Substitutions in a minibinder against TsaE

The target was the tRNA threonylcarbamoyladenosine biosynthesis protein TsaE from a Rhodobiaceae bacterium.

Target sequence: MKDLIIRSERVQDTEKFANVIASLIKKHDLILLKGELGSGKTTFARSIINSKYFANDVGHIVPSPTFSLLQTYEFNKRIIGHADLYRVQNKEEMTVLDLQKIIDEGSLIVEWPEIIDSTISANILNINFEIQDNTLNLLVDDGGGWKDRIRSISLKS

Starting minibinder: MAEPIRLRWRDRGAVITIYFPLGRLARDPARRRRFREIVAEAEANSTDREGPLAARRKLERALR

Here is the predicted structure of the unmutated complex.
Amino acid sequence: MKDLIIRSERVQDTEKFANVIASLIKKHDLILLKGELGSGKTTFARSIINSKYFANDVGHIVPSPTFSLLQTYEFNKRIIGHADLYRVQNKEEMTVLDLQKIIDEGSLIVEWPEIIDSTISANILNINFEIQDNTLNLLVDDGGGWKDRIRSISLKS
Amino acid sequence: MAEPIRLRWRDRGAVITIYFPLGRLARDPARRRRFREIVAEAEANSTDREGPLAARRKLERALR
């Protein structure tokens, strides 16, 4: 079920929506990013982390998580993780990352989330990055705990 | 199940941690080279060398 659709015609549209989501993120949130390679998932995740709600507009040089699988950032006791599970080979690699601990202590953004265990406990937001005719659509769905926050975005637009 | 190598450093008021699955590093020389590059970059951006040094030492121990 699609609760909200955001059209993105340029990268700035993706970044603008990422800042909206960043303003609403709370502890225990899990943001799941699905879509084709190169569709803007990493741009979206980095825009959240570098927003005034986390990095306070101070840019950071951040290596791609694809090689490492997981990065975490602590800004004034606020913790946010960024995982890219594209290259995960098996569930044992997931176990050693201890994603539930990051969610318990802060929030987590995950690219390529399909291997995530259904037993994970979080407030879940799903965003599917869908490209049609050179236009990017961000298809937003509540996965539990985001219903009112998504509605607040719709009413303001 | 081997714990990942944690590369932790401080950059302009943020604490950044990168998690490297140890088995991938043990099996792949190209990944070890990339790991060393990332560690050097973190060290260059940090005022505290303890995190990068600890990450290098953990890899060295794992390769023995």

All structures and outcomes here were computed, and none was tested by experiment.

In the first round, Y19W made for a far worse predicted binder, so the starting design remained the running best. Binder Y19, in the second strand, formed a backbone hydrogen bond with target L70 and lay against L70 and T72. Tryptophan kept the L70 contacts but lost T72, and binder F20 and R31 left target F67. The larger ring may have fitted poorly.

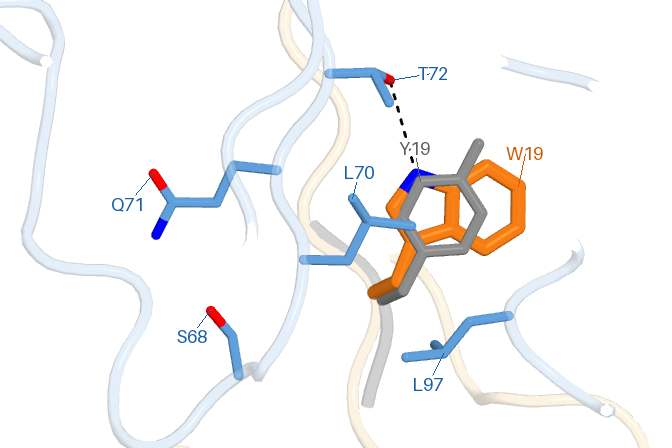
Y19W near target L70 and T72, with the old side chain gray, the new one orange and target residues blue. Dashes in these pictures mark polar contacts in a single prediction; the description keeps to bonds found in a majority of the models.

The I16V/I18V variant was predicted to bind less avidly than the running best and was dropped. Both second-strand side chains lost a carbon. Binder V16 still touched target Y73, but V18 kept only Q71 of its target partners P63 and Q71, and binder F20 lost target F67. Looser packing was a plausible cause, though neither substitution was tested alone.

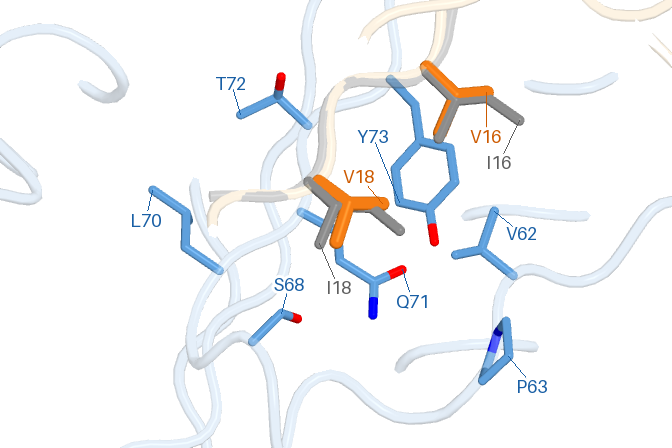
I16V/I18V beside target P63, Q71 and Y73.

Adding A14P was expected to leave binding about the same, and it was not kept. Alanine and proline both rested against target F75. Proline often disrupts strands, but this spot near the beginning of the second strand apparently tolerated it.

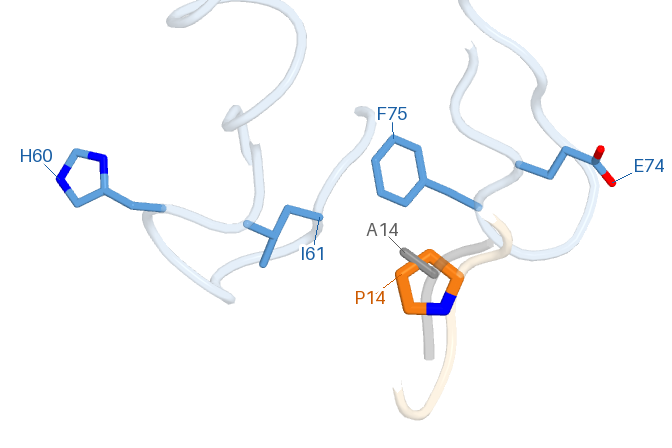
A14P beside target E74 and F75.

Predicted affinity declined with A2L/F20V, which was set aside. Binder A2, in the N-terminal loop, had grazed target V96, whereas leucine found no lasting partner. At second-strand position 20, valine still reached target F67 and S68, but perhaps covered them less well than an aromatic ring. Either substitution could have been responsible.

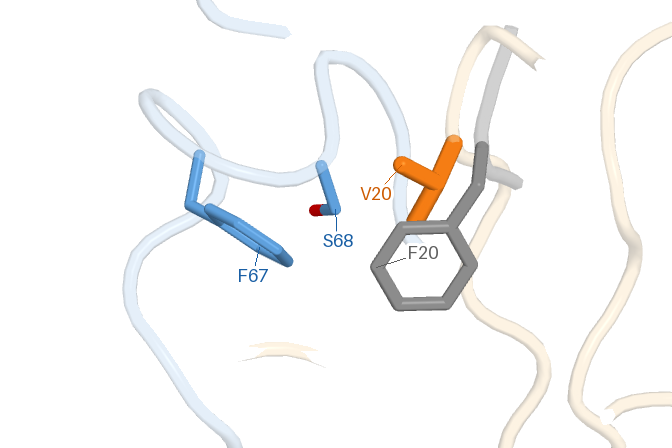
F20V beside target F67 and S68.

V15T/F20M also made for a worse binder in the model and was discarded. Threonine preserved the second strand's backbone hydrogen bond to target E74 but lost valine's packing against that residue. Methionine retained target F67 and S68. The cost may have come from greater polarity at 15, greater flexibility at 20, or both.

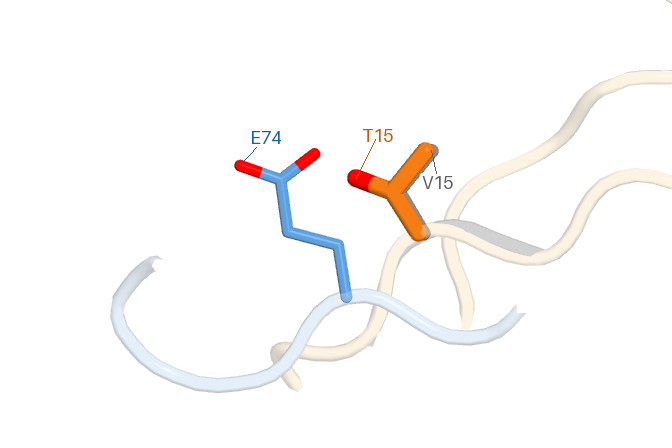
V15T beside target E74.

The M1F/I38V variant was predicted to bind about as well as the running best, which stayed in place. The binder's first residue met target E92 as either methionine or phenylalanine. In the second helix, shortening I38 removed its contact with target F67. Unless the effects cancelled, neither substitution mattered much.

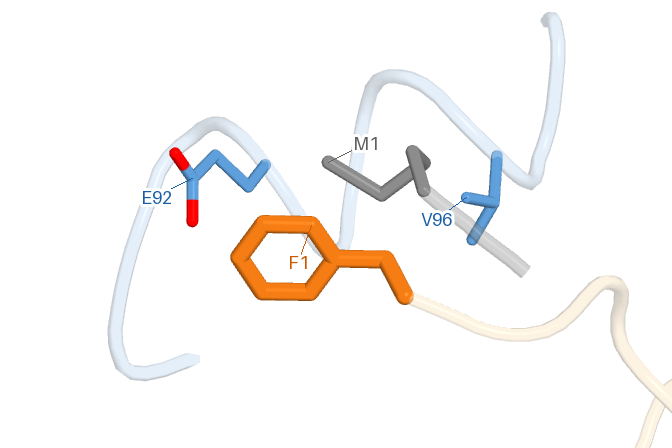
M1F near target E92 and V96.

Had the binder taken on E41D, the predicted result would have been essentially no change in binding, so E41 stayed. Neither acid at this second-helix position engaged the target consistently. Binder I16 gained a contact with target H60, without evident benefit.

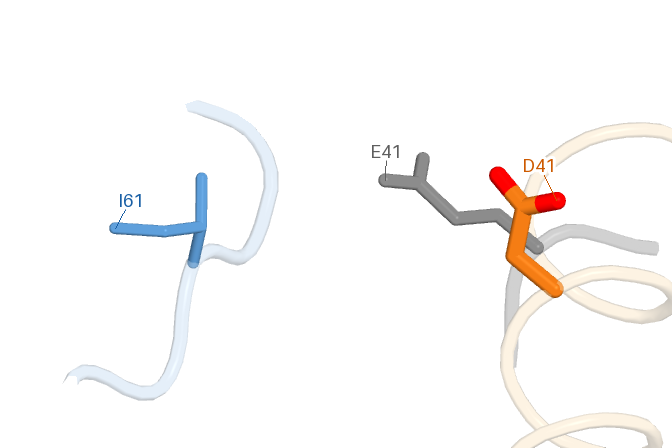
E41D with target I61.

Computed affinity fell with R12Y, and it was rejected. Binder R12, in the loop between the strands, lay along target V58 and H60, while tyrosine held no persistent contact. A long, flexible, charged side chain may have suited this target loop better than a rigid ring.

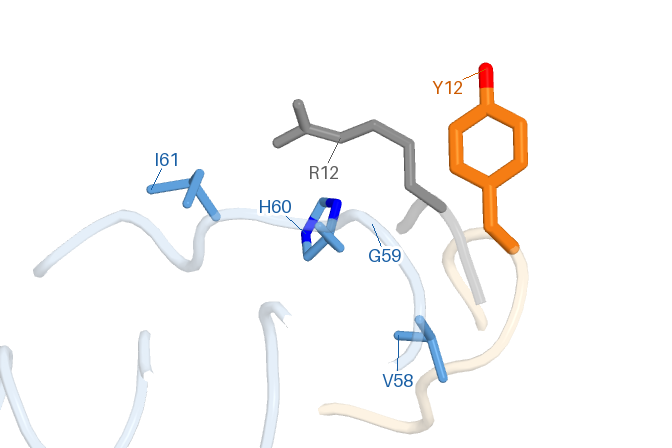
R12Y near target V58 and H60.

R24L made for a worse predicted binder and was not retained. From the first helix, binder R24 touched target R87, hydrogen-bonded to its backbone and formed a salt bridge with target E93. Leucine could only nestle against target L69 and E93. Binder R27 took over the salt bridge and R31 bonded to the backbone of target F67, but these apparently did not compensate.

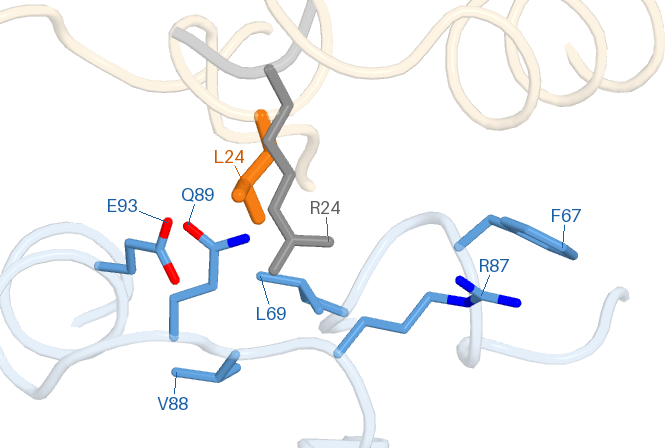
R24L among target L69, R87 and E93.

The I16E variant was predicted to bind far less avidly than the running best and was abandoned. Isoleucine had lain against target Y73, whereas with glutamate the binder could not be placed reliably. Forcing a charge into a hydrophobic contact probably cost more than the strand pairing could repay.

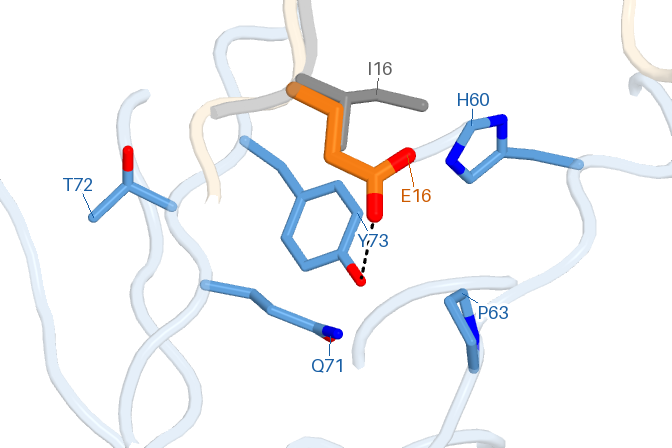
I16E near target H60, P63 and Y73.

D11Y/F20Q was expected to bring a large loss of binding and was not adopted. In the first strand, aspartate had only brushed target H60 and I61, while tyrosine settled against V58 and I61. Glutamine at 20, however, scarcely reached target F67 and S68. The binder moved, with R24 leaving target R87 and R31 leaving target F67. Losing the hydrophobic ring was a plausible cause, but the paired substitutions could not be separated.

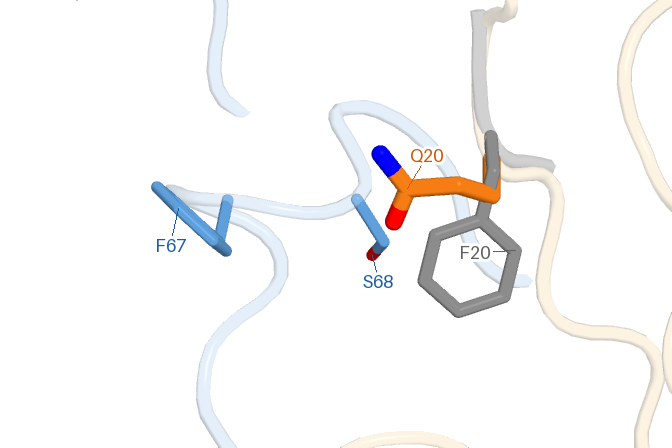
F20Q beside target F67 and S68.

Predicted affinity declined with R12W, so arginine stayed. Tryptophan kept target V58 and H60 and added A55, Y73 and F75, so the contacts did not explain the decline. With both aromatic replacements faring worse, this binder loop may have depended on arginine's charge or flexibility.

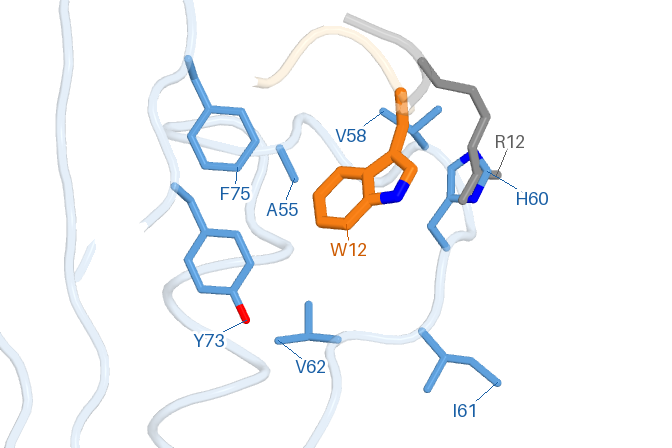
R12W among target A55, V58, H60, Y73 and F75.

A14V made for a better predicted binder and became the running best. Alanine had touched only target F75, while valine also reached A55 and Y73. Valine favors strands, and its branched side chain probably filled this hydrophobic patch in a way that neither alanine nor proline did.

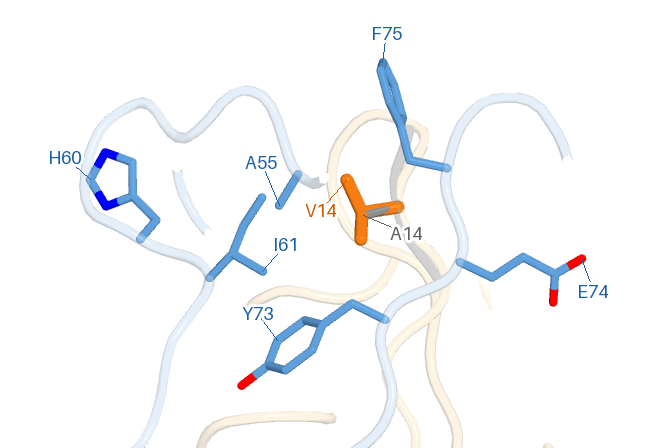
A14V beside target A55, Y73 and F75.

The R31L variant was expected to bind about as well as the new running best and was not carried forward. Leucine took arginine's place against target F67, although binder F20 and I38 lost their contacts there. This second-helix position seemed not to need a charge.

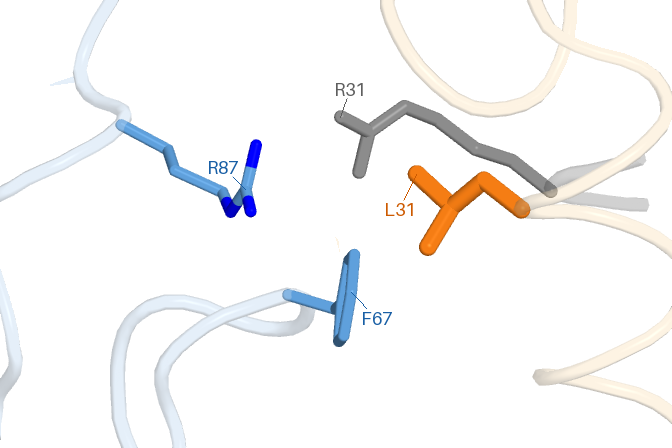
R31L near target F67 and R87.

With D11L/Y19L, the predicted result was a large loss of binding, and both were dropped. Leucine at 11 gained a closer fit to target V58 and I61. Leucine at 19 kept the backbone bond to target L70 but lost T72, and binder F20, R31 and R34 all left target F67. The resemblance to Y19W suggested position 19 as the cause, without proving it.

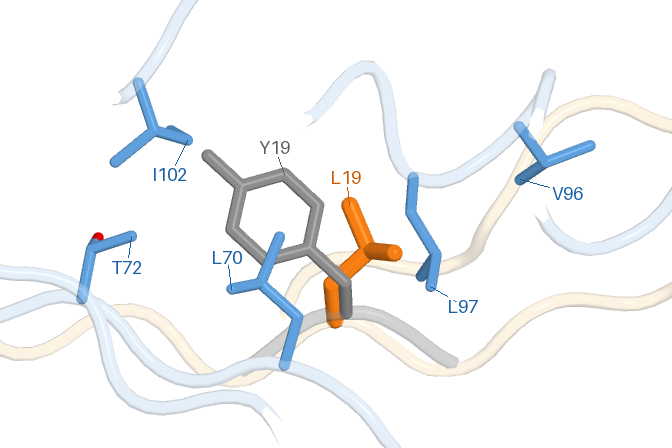
Y19L near target L70 and T72.

Computed affinity fell steeply with W9Q, which was discarded. Binder W9, in the first strand, had no regular contact with the target, yet its replacement left no dependable model of the complex. Interface contacts could not explain this. The tryptophan may have supported the binder's own fold.

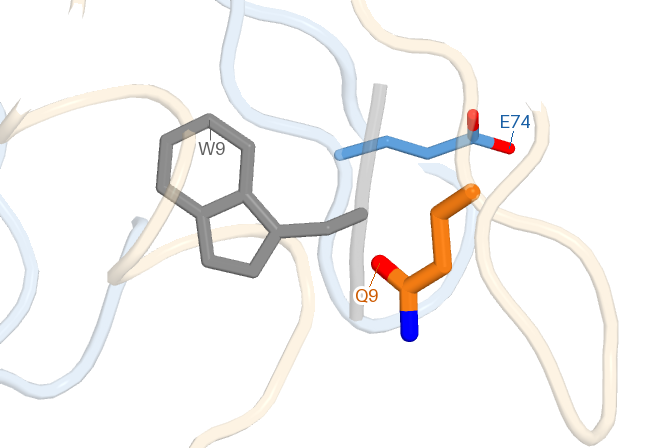
W9Q, laid onto the earlier design's pose, with target E74.

P4L/L25I made for a better binder in the model and joined A14V in the running best. Leucine in the first strand kept proline's contact with target V96, while isoleucine in the first helix sat against target F67, which L25 had by then only skimmed. Binder A2 gained target E93, D11 gained target I61, and R12 bonded to the backbone of target V58. Meanwhile, binder V14, Y19 and R24 lost target Y73, T72 and L69, respectively. A better overall fit may have been responsible, but neither substitution could be credited alone.

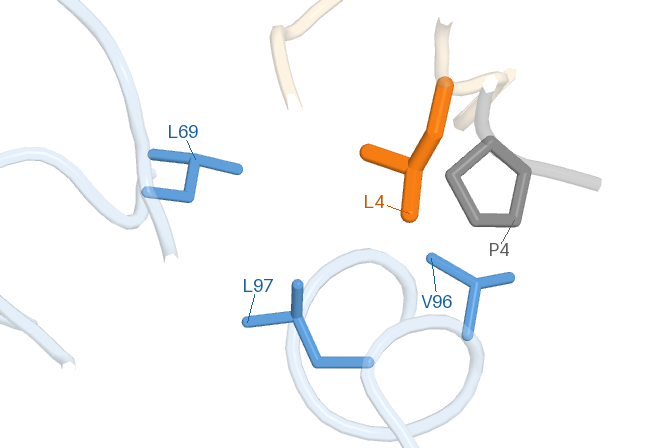
P4L near target L69, V96 and L97.

The Y19F/R24K variant was predicted to bind far less avidly than the running best and was rejected. Phenylalanine kept the backbone bond to target L70 and regained T72, but lost a backbone bond that tyrosine now made with L69. Lysine preserved the bonds to target R87 and E93 but lost Q89. The binder also changed position, giving up the new contacts of A2, D11 and R12 for others. Either substitution could have been at fault. Every replacement of Y19 had lacked its hydroxyl, but no contact established a role for that group.

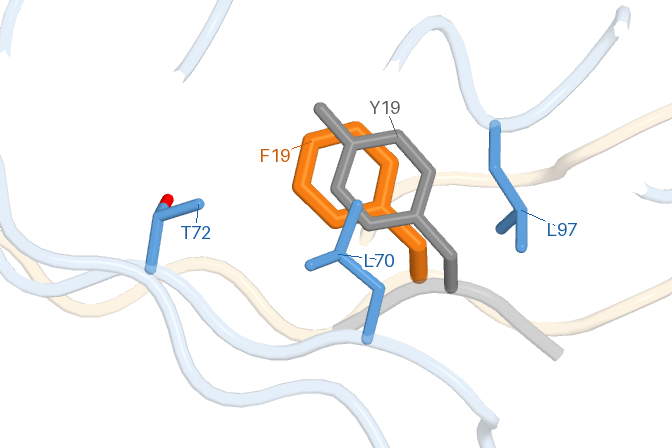
Y19F near target L70 and T72.

R34K was expected to leave binding about the same and was not kept. In the second helix, arginine had touched target F67 and hydrogen-bonded to the backbone of target S64. Lysine retained only the F67 contact, suggesting that the bond contributed little.

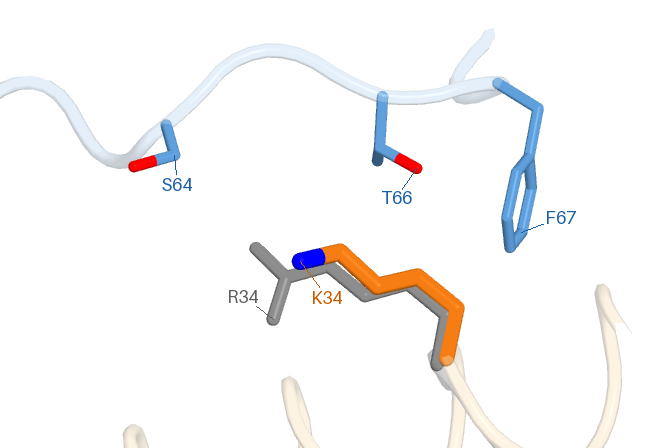
R34K near target S64 and F67.

The best design overall was P4L/A14V/L25I, predicted to bind far better than the start through a confidently modelled interface.

Its sequence: MAELIRLRWRDRGVVITIYFPLGRIARDPARRRRFREIVAEAEANSTDREGPLAARRKLERALR

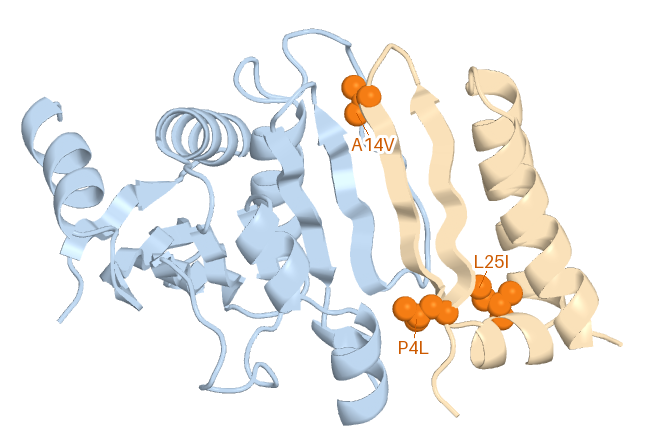
The whole complex, with the target pale blue, the binder pale orange and side chains differing from the start as orange spheres.

The predictions favored a binder whose second strand paired with the target's L69 to E74 strand through the backbones of V15, T17 and Y19. Along it, they favored branched hydrophobic side chains: valine at 14 against target I61 and F75, isoleucine at 16 against target I61 and Y73, and isoleucine at 18 against target P65 and Q71. Tyrosine was preferred at 19 and, on evidence from paired substitutions only, valine at 15 and phenylalanine at 20.

Target F67 was surrounded by binder F20, I25, R31, R34 and F35, with latitude at 31 and 34, and binder L4 covered target V96. Arginine was favored at 12, beside target V58, and at 24, where it linked the backbone of target R87 with the E93 side chain. The predictions argued against a negative charge at 16, aromatic rings at 12, trimming 16 and 18 together, and replacing Y19, F20 or R24. They also favored keeping W9, even though it lay outside the interface.